The target is the Mth938-like domain-containing protein.

Target sequence: MIDSYSFGRIVIDGKTYTSDVIIYPDNVNDCWWRKSGHLLQNEDLTDVIQYNPEVLIVGTGDNGLMKVPNDTKQFLESKGIELISEETRKACDIYNKLKGRRKVVAAFHLTC

Starting minibinder sequence: GLSLEEQVIQEFEEILEQAEKDLEEDFEVVKNSEELVMIAFFVAVNQVEKAFRRAARRVPSRRARRRLRRLLRRAKRRFRRIRRRVLQ

Modelled complex:
């Protein structure tokens, strides 16, 4: 459960993170690195694809600066994964509503 | 070709270059807030420190680890220079 989010900081199940994260049902990857910090590419999602969630929730940053290009959207669709992409504040709320009801993974950019 | 250690070092250099570019883009968005500039700076430093630790585990050579550490220190100096320019 996401307890709070602000620019550059997220609290998940009582633990504070100050780096971009991928949230799986049973763990948090706090070492999520993208080849470009403001572009989400297929190669950044290899572990997510392997996990095979029903839904991937993407937080695009507090200011929405991280872009999700059409190629990435189409790739996820081809794997049967529903994409929900929103600015991170709203993405956090959606995550809290969907977790436990669906097989959800969340990938959050925390700054811009 | 490049040896394993040379590949790790080159990958780390590319990560540092991209991190600097990403930080400059963040600063253009938040330059009017000293607090947000400082938060973006610390997130970037944390990110490259994590990348350093991952790279250092892949190279057992003390010489290679010293080179990685030198690259990290140089990148942090560049991040501080960019931050100083934005906050002035």
């Amino acid at each position: 459960m996401i307890d709070s989010y602000s620019f550059g900081r997220i609290v998940i199940d009582g633990k504070t993170y100050t780096s971009d994260v991928i949230i799986y049902p049973d763990n948090v990857n706090d070492c999520w690195w993208r080849k470009s910090g403001h572009l989400l590419q297929n190669e950044d999602l290899t572990d997510v694809i392997q996990y095979n969630p029903e839904v991937l929730i993407v937080g695009t940053g507090d200011n929405g600066l991280m872009k999700v290009p059409n190629d990435t959207k189409q790739f996820l669709e081809s794997k049967g994964i529903e994409l929900i992409s929103e600015e991170t504040r709203k993405a956090c709320d959606i995550y809290n509503k969907l977790k436990g009801r669906r097989k959800v993974v969340a990938a959050f950019h925390l700054t811009c | 070709g490049l040896s394993l250690e040379e590949q790790v070092i080159q990958e780390f250099e590319e990560i540092l270059e991209q991190a600097e570019k990403d930080l400059e883009e963040d600063f253009e968005v938040v330059k009017n807030s000293e607090e947000l500039v400082m938060i973006a700076f610390f997130v970037a430093v944390n990110q490259v420190e994590k990348a350093f630790r991952r790279a250092a585990r892949r190279v057992p050579s003390r010489r290679a680890r010293r080179r990685l550490r030198r690259l990290l220190r140089r990148a942090k100096r560049r991040f501080r220079r960019i931050r100083r320019r934005v906050l002035q």

All structures are predicted, and the effect of each mutation is inferred from those predictions rather than measured.

The V43E variant's predicted grip on the target is tighter than that of the starting design. On binder helix 2, valine packs against target T111, whereas glutamate hydrogen-bonds to target S19. Binder N46 also replaces K50 as a partner of that serine. These polar contacts may outweigh the nearby negative charge of target D20 and some lost packing on target F7 and W33. This variant becomes the working design.

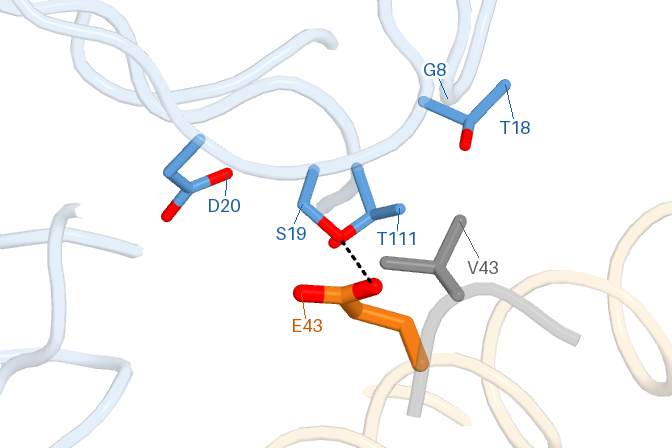
V43E, with the old side chain in gray, the new one in orange and target residues, including S19, D20 and T111, in blue. Here and below, any dashes link polar atoms that lie close in one sampled model; the discussion ignores those that don't recur across predictions.

If E25K is introduced, the predicted verdict for binding is no appreciable change. On helix 1, lysine still rests against target H38 but lacks the glutamate's hydrogen bond to it, suggesting that this bond contributes little. The working design keeps E25.

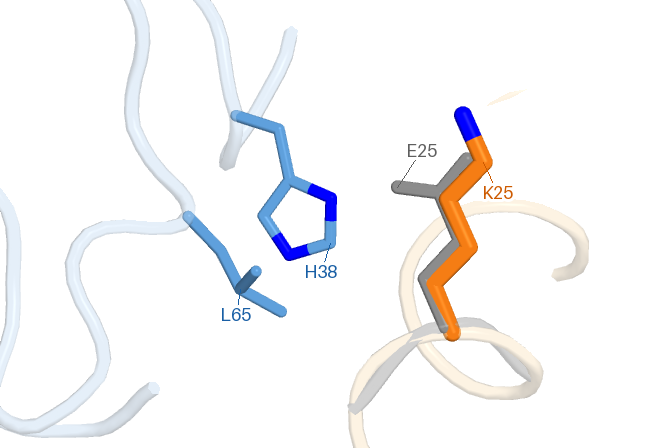
E25K beside target H38 and L65.

Should E43Q be made, recognition of the target is expected to continue essentially unaltered. Glutamine removes the like charge near target D20 and hydrogen-bonds to the backbone of target T18, but binder positions 43 and 46 lose their bonds to target S19. The gains and losses may cancel, and E43 stays.

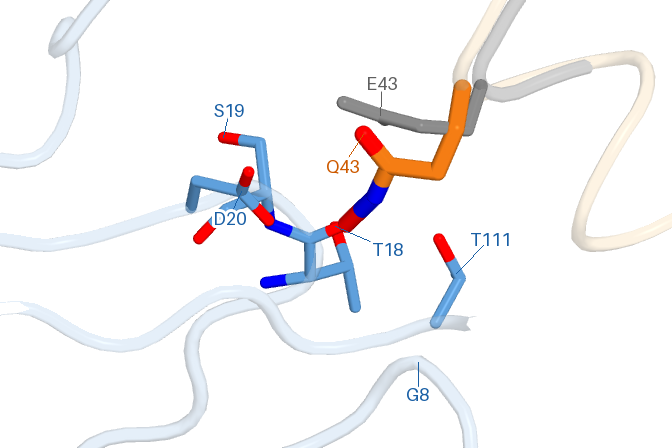
E43Q among target T18, S19, D20 and T111.

The I15G/L36W/E43V/Q47R variant is predicted to bind less avidly than the working design. Glycine gives up the isoleucine's packing on target W33 and K35 and may destabilize helix 1. On helix 2, R47 only grazes the target's W33 loop, V43 undoes the earlier gain, and W36 remains against target F7. The cost cannot be assigned to any one mutation, and none is kept.

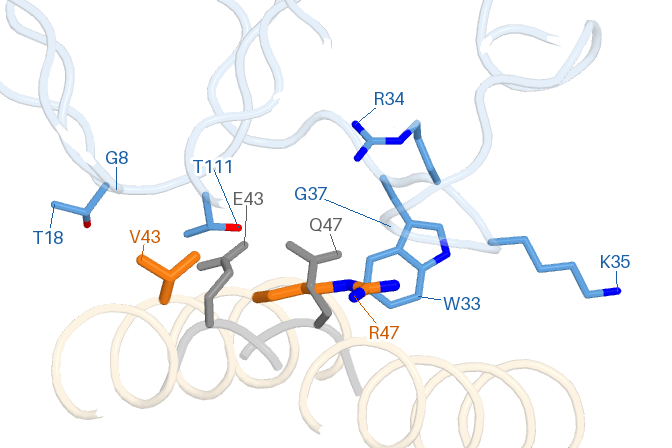
E43V and Q47R with target T18, W33, R34, K35 and T111.

The A40R variant's modelled grip is looser than before. Neither residue makes much contact from this helix 2 position, but with arginine present, binder E43 and N46 lose their hydrogen bonds to target S19, and E43 turns to target T111. The long side chain appears to disturb its neighbors while adding little itself, so A40 is retained.

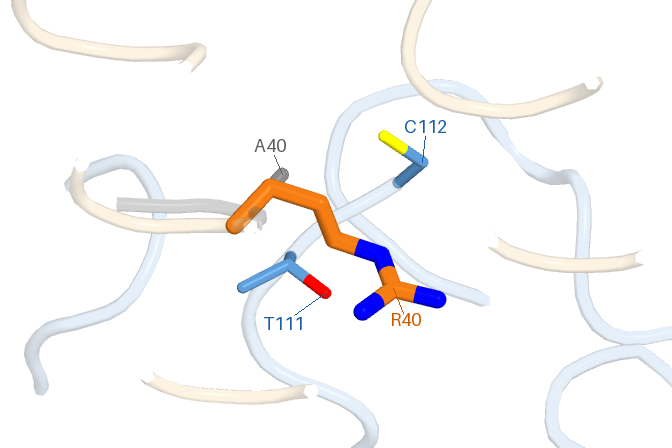
A40R near target T111 and C112.

If L36N is introduced, the computed verdict is that binding stays about the same. Asparagine lies against target F7 as leucine does, implying that this helix 2 position does not require a hydrophobic side chain. The mutation is not carried forward.

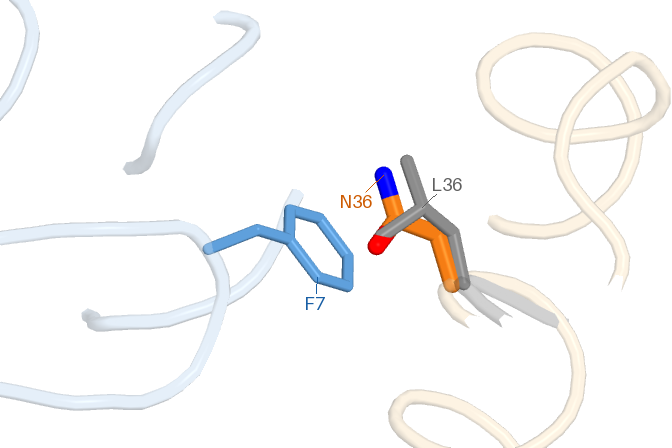
L36N next to target F7.

Should Q18T, D26M, A40F and R54V be made together, recognition is predicted to deteriorate sharply. In the working design, Q18 contacts target S36, D26 hydrogen-bonds to target H38, and R54 lies against target W33. The variant cannot be placed reliably on the target, so its contacts offer no explanation. Loss of the carboxylate at binder position 26 and crowding at 40 are both possibilities. The set is discarded.

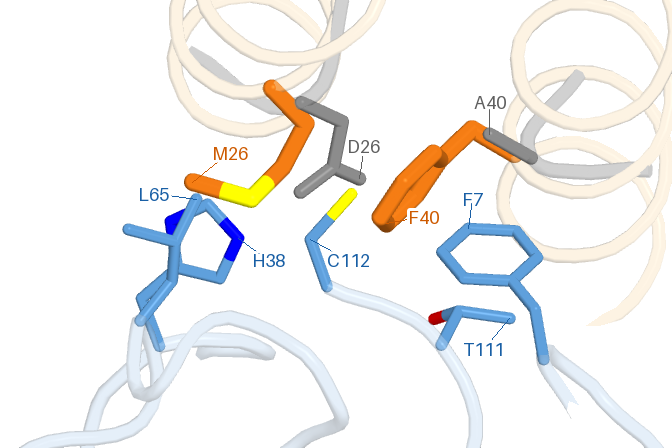
D26M and A40F laid onto the working design's pose, with target F7, H38, T111 and C112.

The I15T variant's predicted grip is neither appreciably tighter nor looser than before. Threonine, β-branched like isoleucine, preserves the contact from helix 1 to target W33 but loses that to target K35, which therefore seems dispensable. I15 remains in the working design.

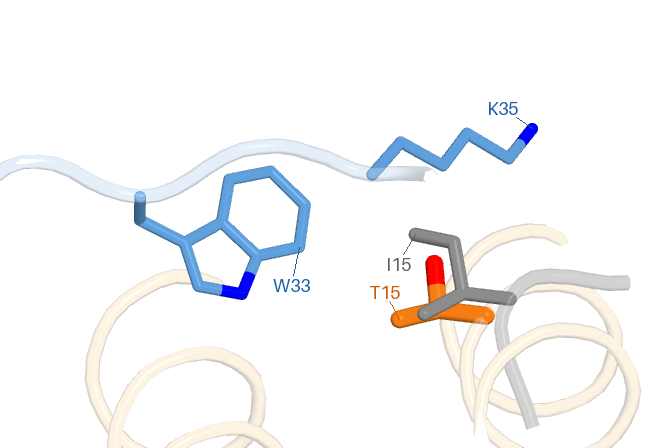
I15T beside target W33 and K35.

If V30I is introduced, the expected verdict is no real change in binding. The extra carbon lets this helix 1 residue reach target C112 as well as F7, apparently without benefit. The binder keeps V30.

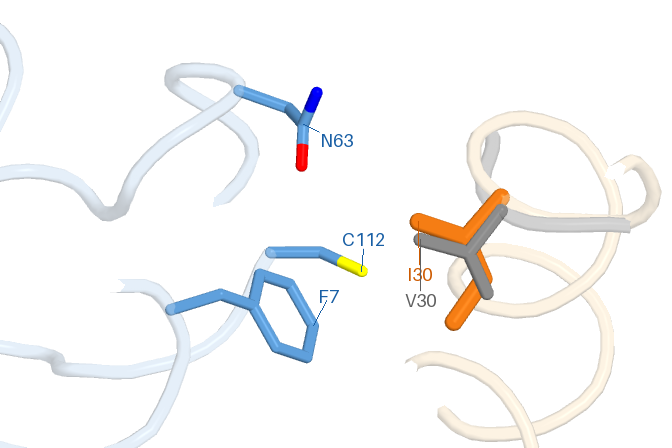
V30I with target F7, N63 and C112.

Should D26E, L36K, E43V and A51L be made together, recognition is predicted to improve. Binder D26 already hydrogen-bonds to target H38 and touches C112. Glutamate, longer by a methylene, also bonds to target H109, T111 and the C112 backbone. On helix 2, L51 extends alanine's contact with target W33 to C31, K36 stays against target F7, and the restored V43 packs against target G8, T18 and T111 without placing a charge near D20. Binder Q18 and A19 also gain contact with target W33. The reach of E26 and the bulk of L51 are plausible contributors, although neither is tested alone. All four mutations pass into the working design.

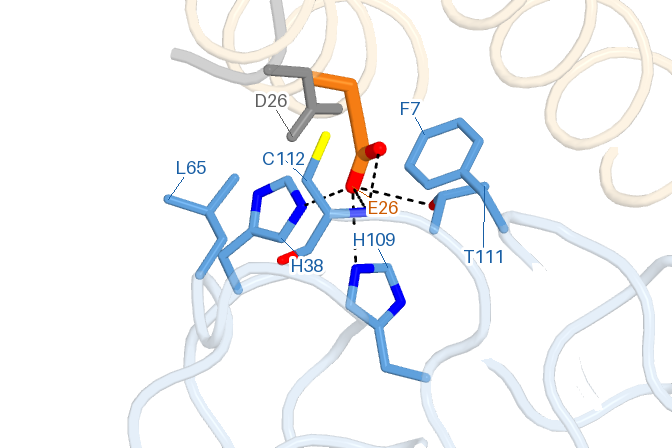
D26E among target H38, H109, T111 and C112.

The I15M/V30Y/K50R/L51M variant is expected to bind far less avidly than the new working design. M15 still meets target W33, R50 keeps the salt bridge to target D30, and Y30 adds a hydrogen bond to target D62. However, M51 loses target C31, and binder N46 and Q47 lose their bonds to the backbones of target T18 and W32. Helix 2 may sit less well, though these changes do not fully explain so large a drop. None of the mutations is adopted.

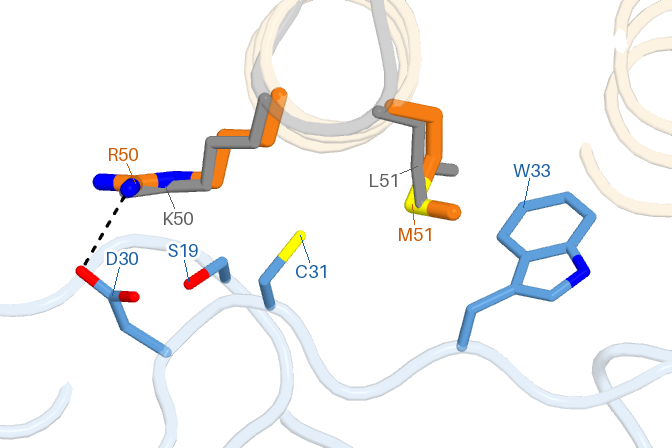
K50R and L51M with target S19, D30, C31 and W33.

The E26D/A40I/K50L/R54Y variant's computed grip is much looser than before. Shortening binder E26 leaves target H38 as its only hydrogen-bond partner, and L50 cannot replace the lysine's salt bridge to target D30. I40 adds contact with target T111, while binder position 54 stays peripheral. The lost polar interactions are the likeliest cause, and the working design is unchanged.

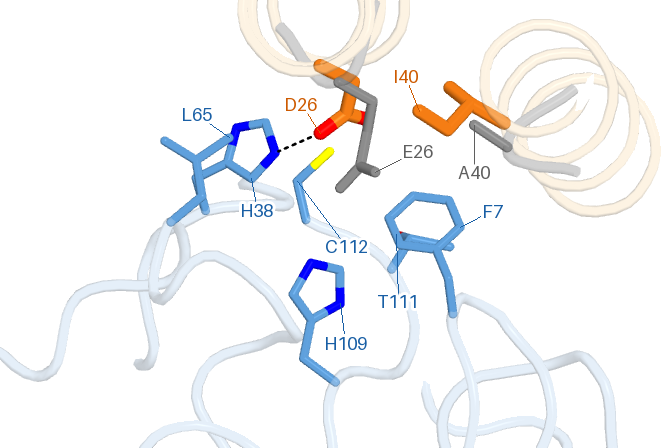
E26D and A40I with target F7, H38, H109, T111 and C112.

If Q18N, E26A, I39M and A40E are introduced, the predicted verdict is impaired binding. Alanine removes the hydrogen bonds of binder E26. From helix 2, E40 takes over those to target T111 and the C112 backbone, but not those to H38 and H109. N18 trades packing for a bond to the target K35 backbone, and M39 touches target G8 as well as F7. The relocated carboxylate seems an incomplete substitute in this combination, which is set aside.

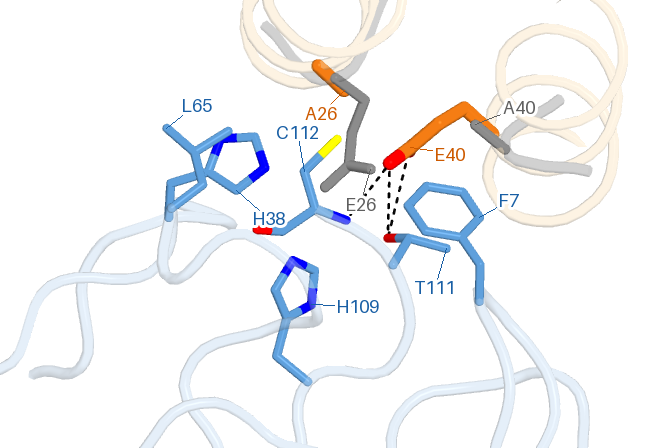
E26A and A40E with target H38, H109, T111 and C112.

Should D22E, E25G, K50E and L51F be made, recognition is expected to deteriorate. On helix 1, E22 extends the aspartate's hydrogen bonding from target G37 to S36 and H38, while G25 loses contact. E50 puts an acid where lysine paired with target D30, and F51 leaves target C31 for W33, R34 and K35. The binder shifts, drawing its I15, Q18 and A19 off target W33. Charge repulsion and the larger ring may both drive this movement. The variant is dropped.

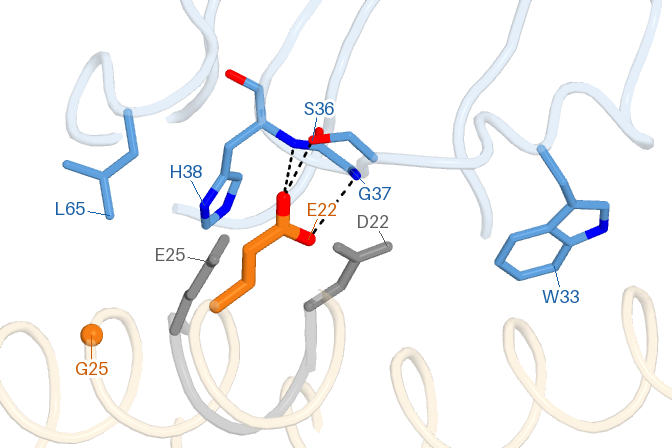
D22E and E25G beside target S36, G37 and H38.

The D22A/E25R/E26P/V30K variant is predicted to bind much less avidly than the working design. The replaced helix 1 acids hydrogen-bond to the target's G37–H38 and H109–C112 segments, and none of the new residues does so. K30 also loses the valine's packing on target F7 and C112. Proline, lacking a backbone amide hydrogen, may compound these losses by distorting the helix. The earlier residues are kept.

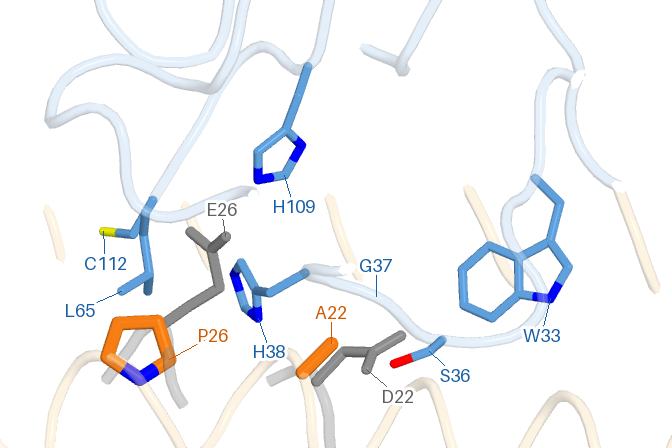
E26P and D22A with target G37, H38, H109 and C112.

The I15G/Q18W/D22T/V30S variant's modelled grip is far looser than before. T22 preserves the hydrogen bond to the target G37 backbone, but binder positions 15, 18 and 19 all cease to pack against target W33. S30 loses target F7 and scarcely reaches C112. Reduced burial of these aromatic rings probably contributes, and the variant goes no further.

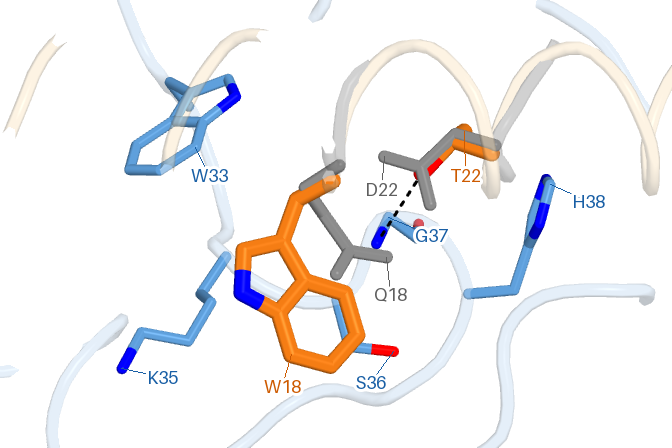
Q18W and D22T with target W33, K35, S36 and G37.

If I15V, K36D, K50F and L51Y are introduced, the computed verdict for binding is severe impairment. No reliable pose emerges, so only the old contacts can be read: I15 and L51 against target W33, K36 against target F7, and K50 paired with target D30. Phenylalanine cannot form that salt bridge, and adjacent aromatic residues may be too bulky here. The working design stands.

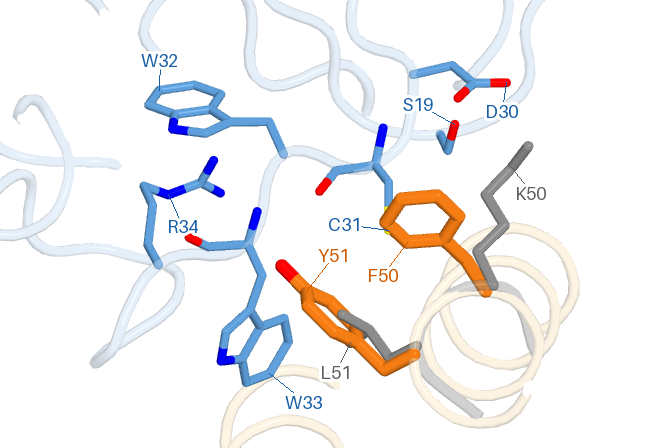
K50F and L51Y laid onto the working design's pose, with target S19, D30, C31 and W33.

Should A19F, V30K, I39A and N46D be made, recognition is predicted to deteriorate greatly. The binder adopts a different pose, in which F19 meets target F7 and C112 instead of the alanine's partner, W33. K30 and A39 lose target F7, and D46 loses the asparagine's hydrogen bonds to target T18. A large ring at binder position 19 may not fit the original arrangement, which the other mutations probably also weaken. None is retained.

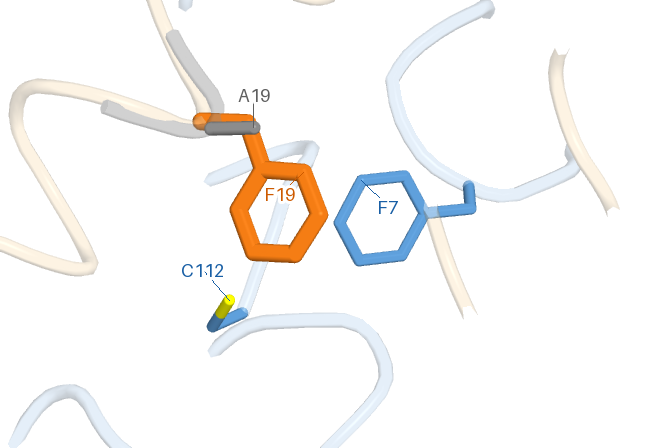
A19F with target F7 and C112, the old binder laid onto the new pose.

The I15V/Q47F/K50N/R54I variant is expected to bind less avidly than the working design. V15 and F47 still touch target W33, but the phenylalanine lacks the glutamine's hydrogen bond to the target W32 backbone. N50 forfeits the salt bridge to target D30, and I54 loses an already marginal contact. Weaker polar anchoring of helix 2 is a reasonable explanation, and the mutations are not kept.

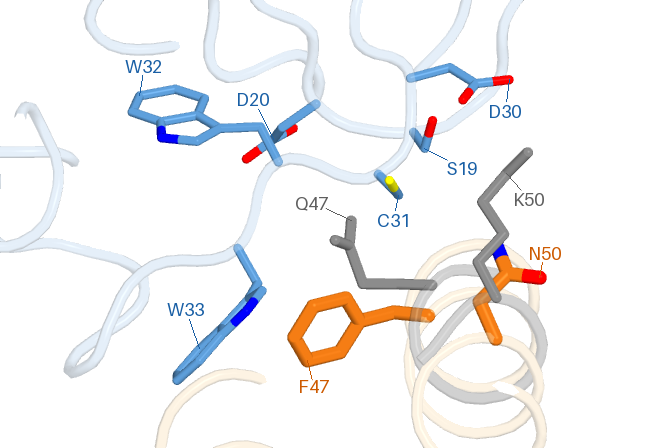
Q47F and K50N with target S19, D30, W32 and W33.

The best design overall is the D26E/L36K/E43V/A51L variant, which has a confidently modelled interface and is predicted to bind far better than the starting design. Because position 43 returns to valine, its net mutations are D26E, L36K and A51L.

Final sequence: GLSLEEQVIQEFEEILEQAEKDLEEEFEVVKNSEEKVMIAFFVAVNQVEKLFRRAARRVPSRRARRRLRRLLRRAKRRFRRIRRRVLQ

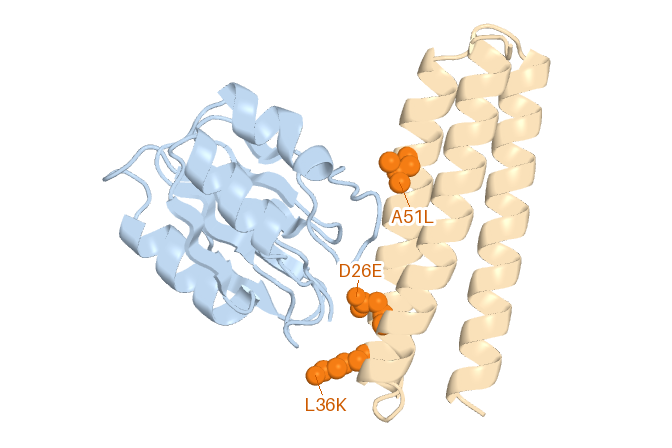
The final complex, with the target in pale blue, the binder in pale orange and side chains that differ from the start as orange spheres.

The predictions favor a binder whose two helices anchor to the target's loops through polar side chains while covering its F7 and W33 rings. At binder position 26 they favor glutamate, long enough to reach target H38, H109, T111 and the C112 backbone. At 50 they favor lysine, paired with target D30 and supported by the binder amides N46 and Q47, which bond to the target backbone. Target W33 is best covered by binder I15, Q18, a small A19 and an aliphatic L51, and target F7 by modest nonpolar residues at binder positions 30, 39 and 40. Most of these preferences are inferred from combined mutations.

Single mutations show latitude for threonine at binder position 15, lysine at 25, isoleucine at 30 and asparagine at 36. Position 43 may depend on context, since glutamate or glutamine is preferred in the starting background but the best design carries valine. The predictions argue against arginine at 40, and against combinations that shorten or remove the acid at 26, replace K50, put glycine at 15, place lysine or serine at 30, or introduce aromatic residues at 19 or 51.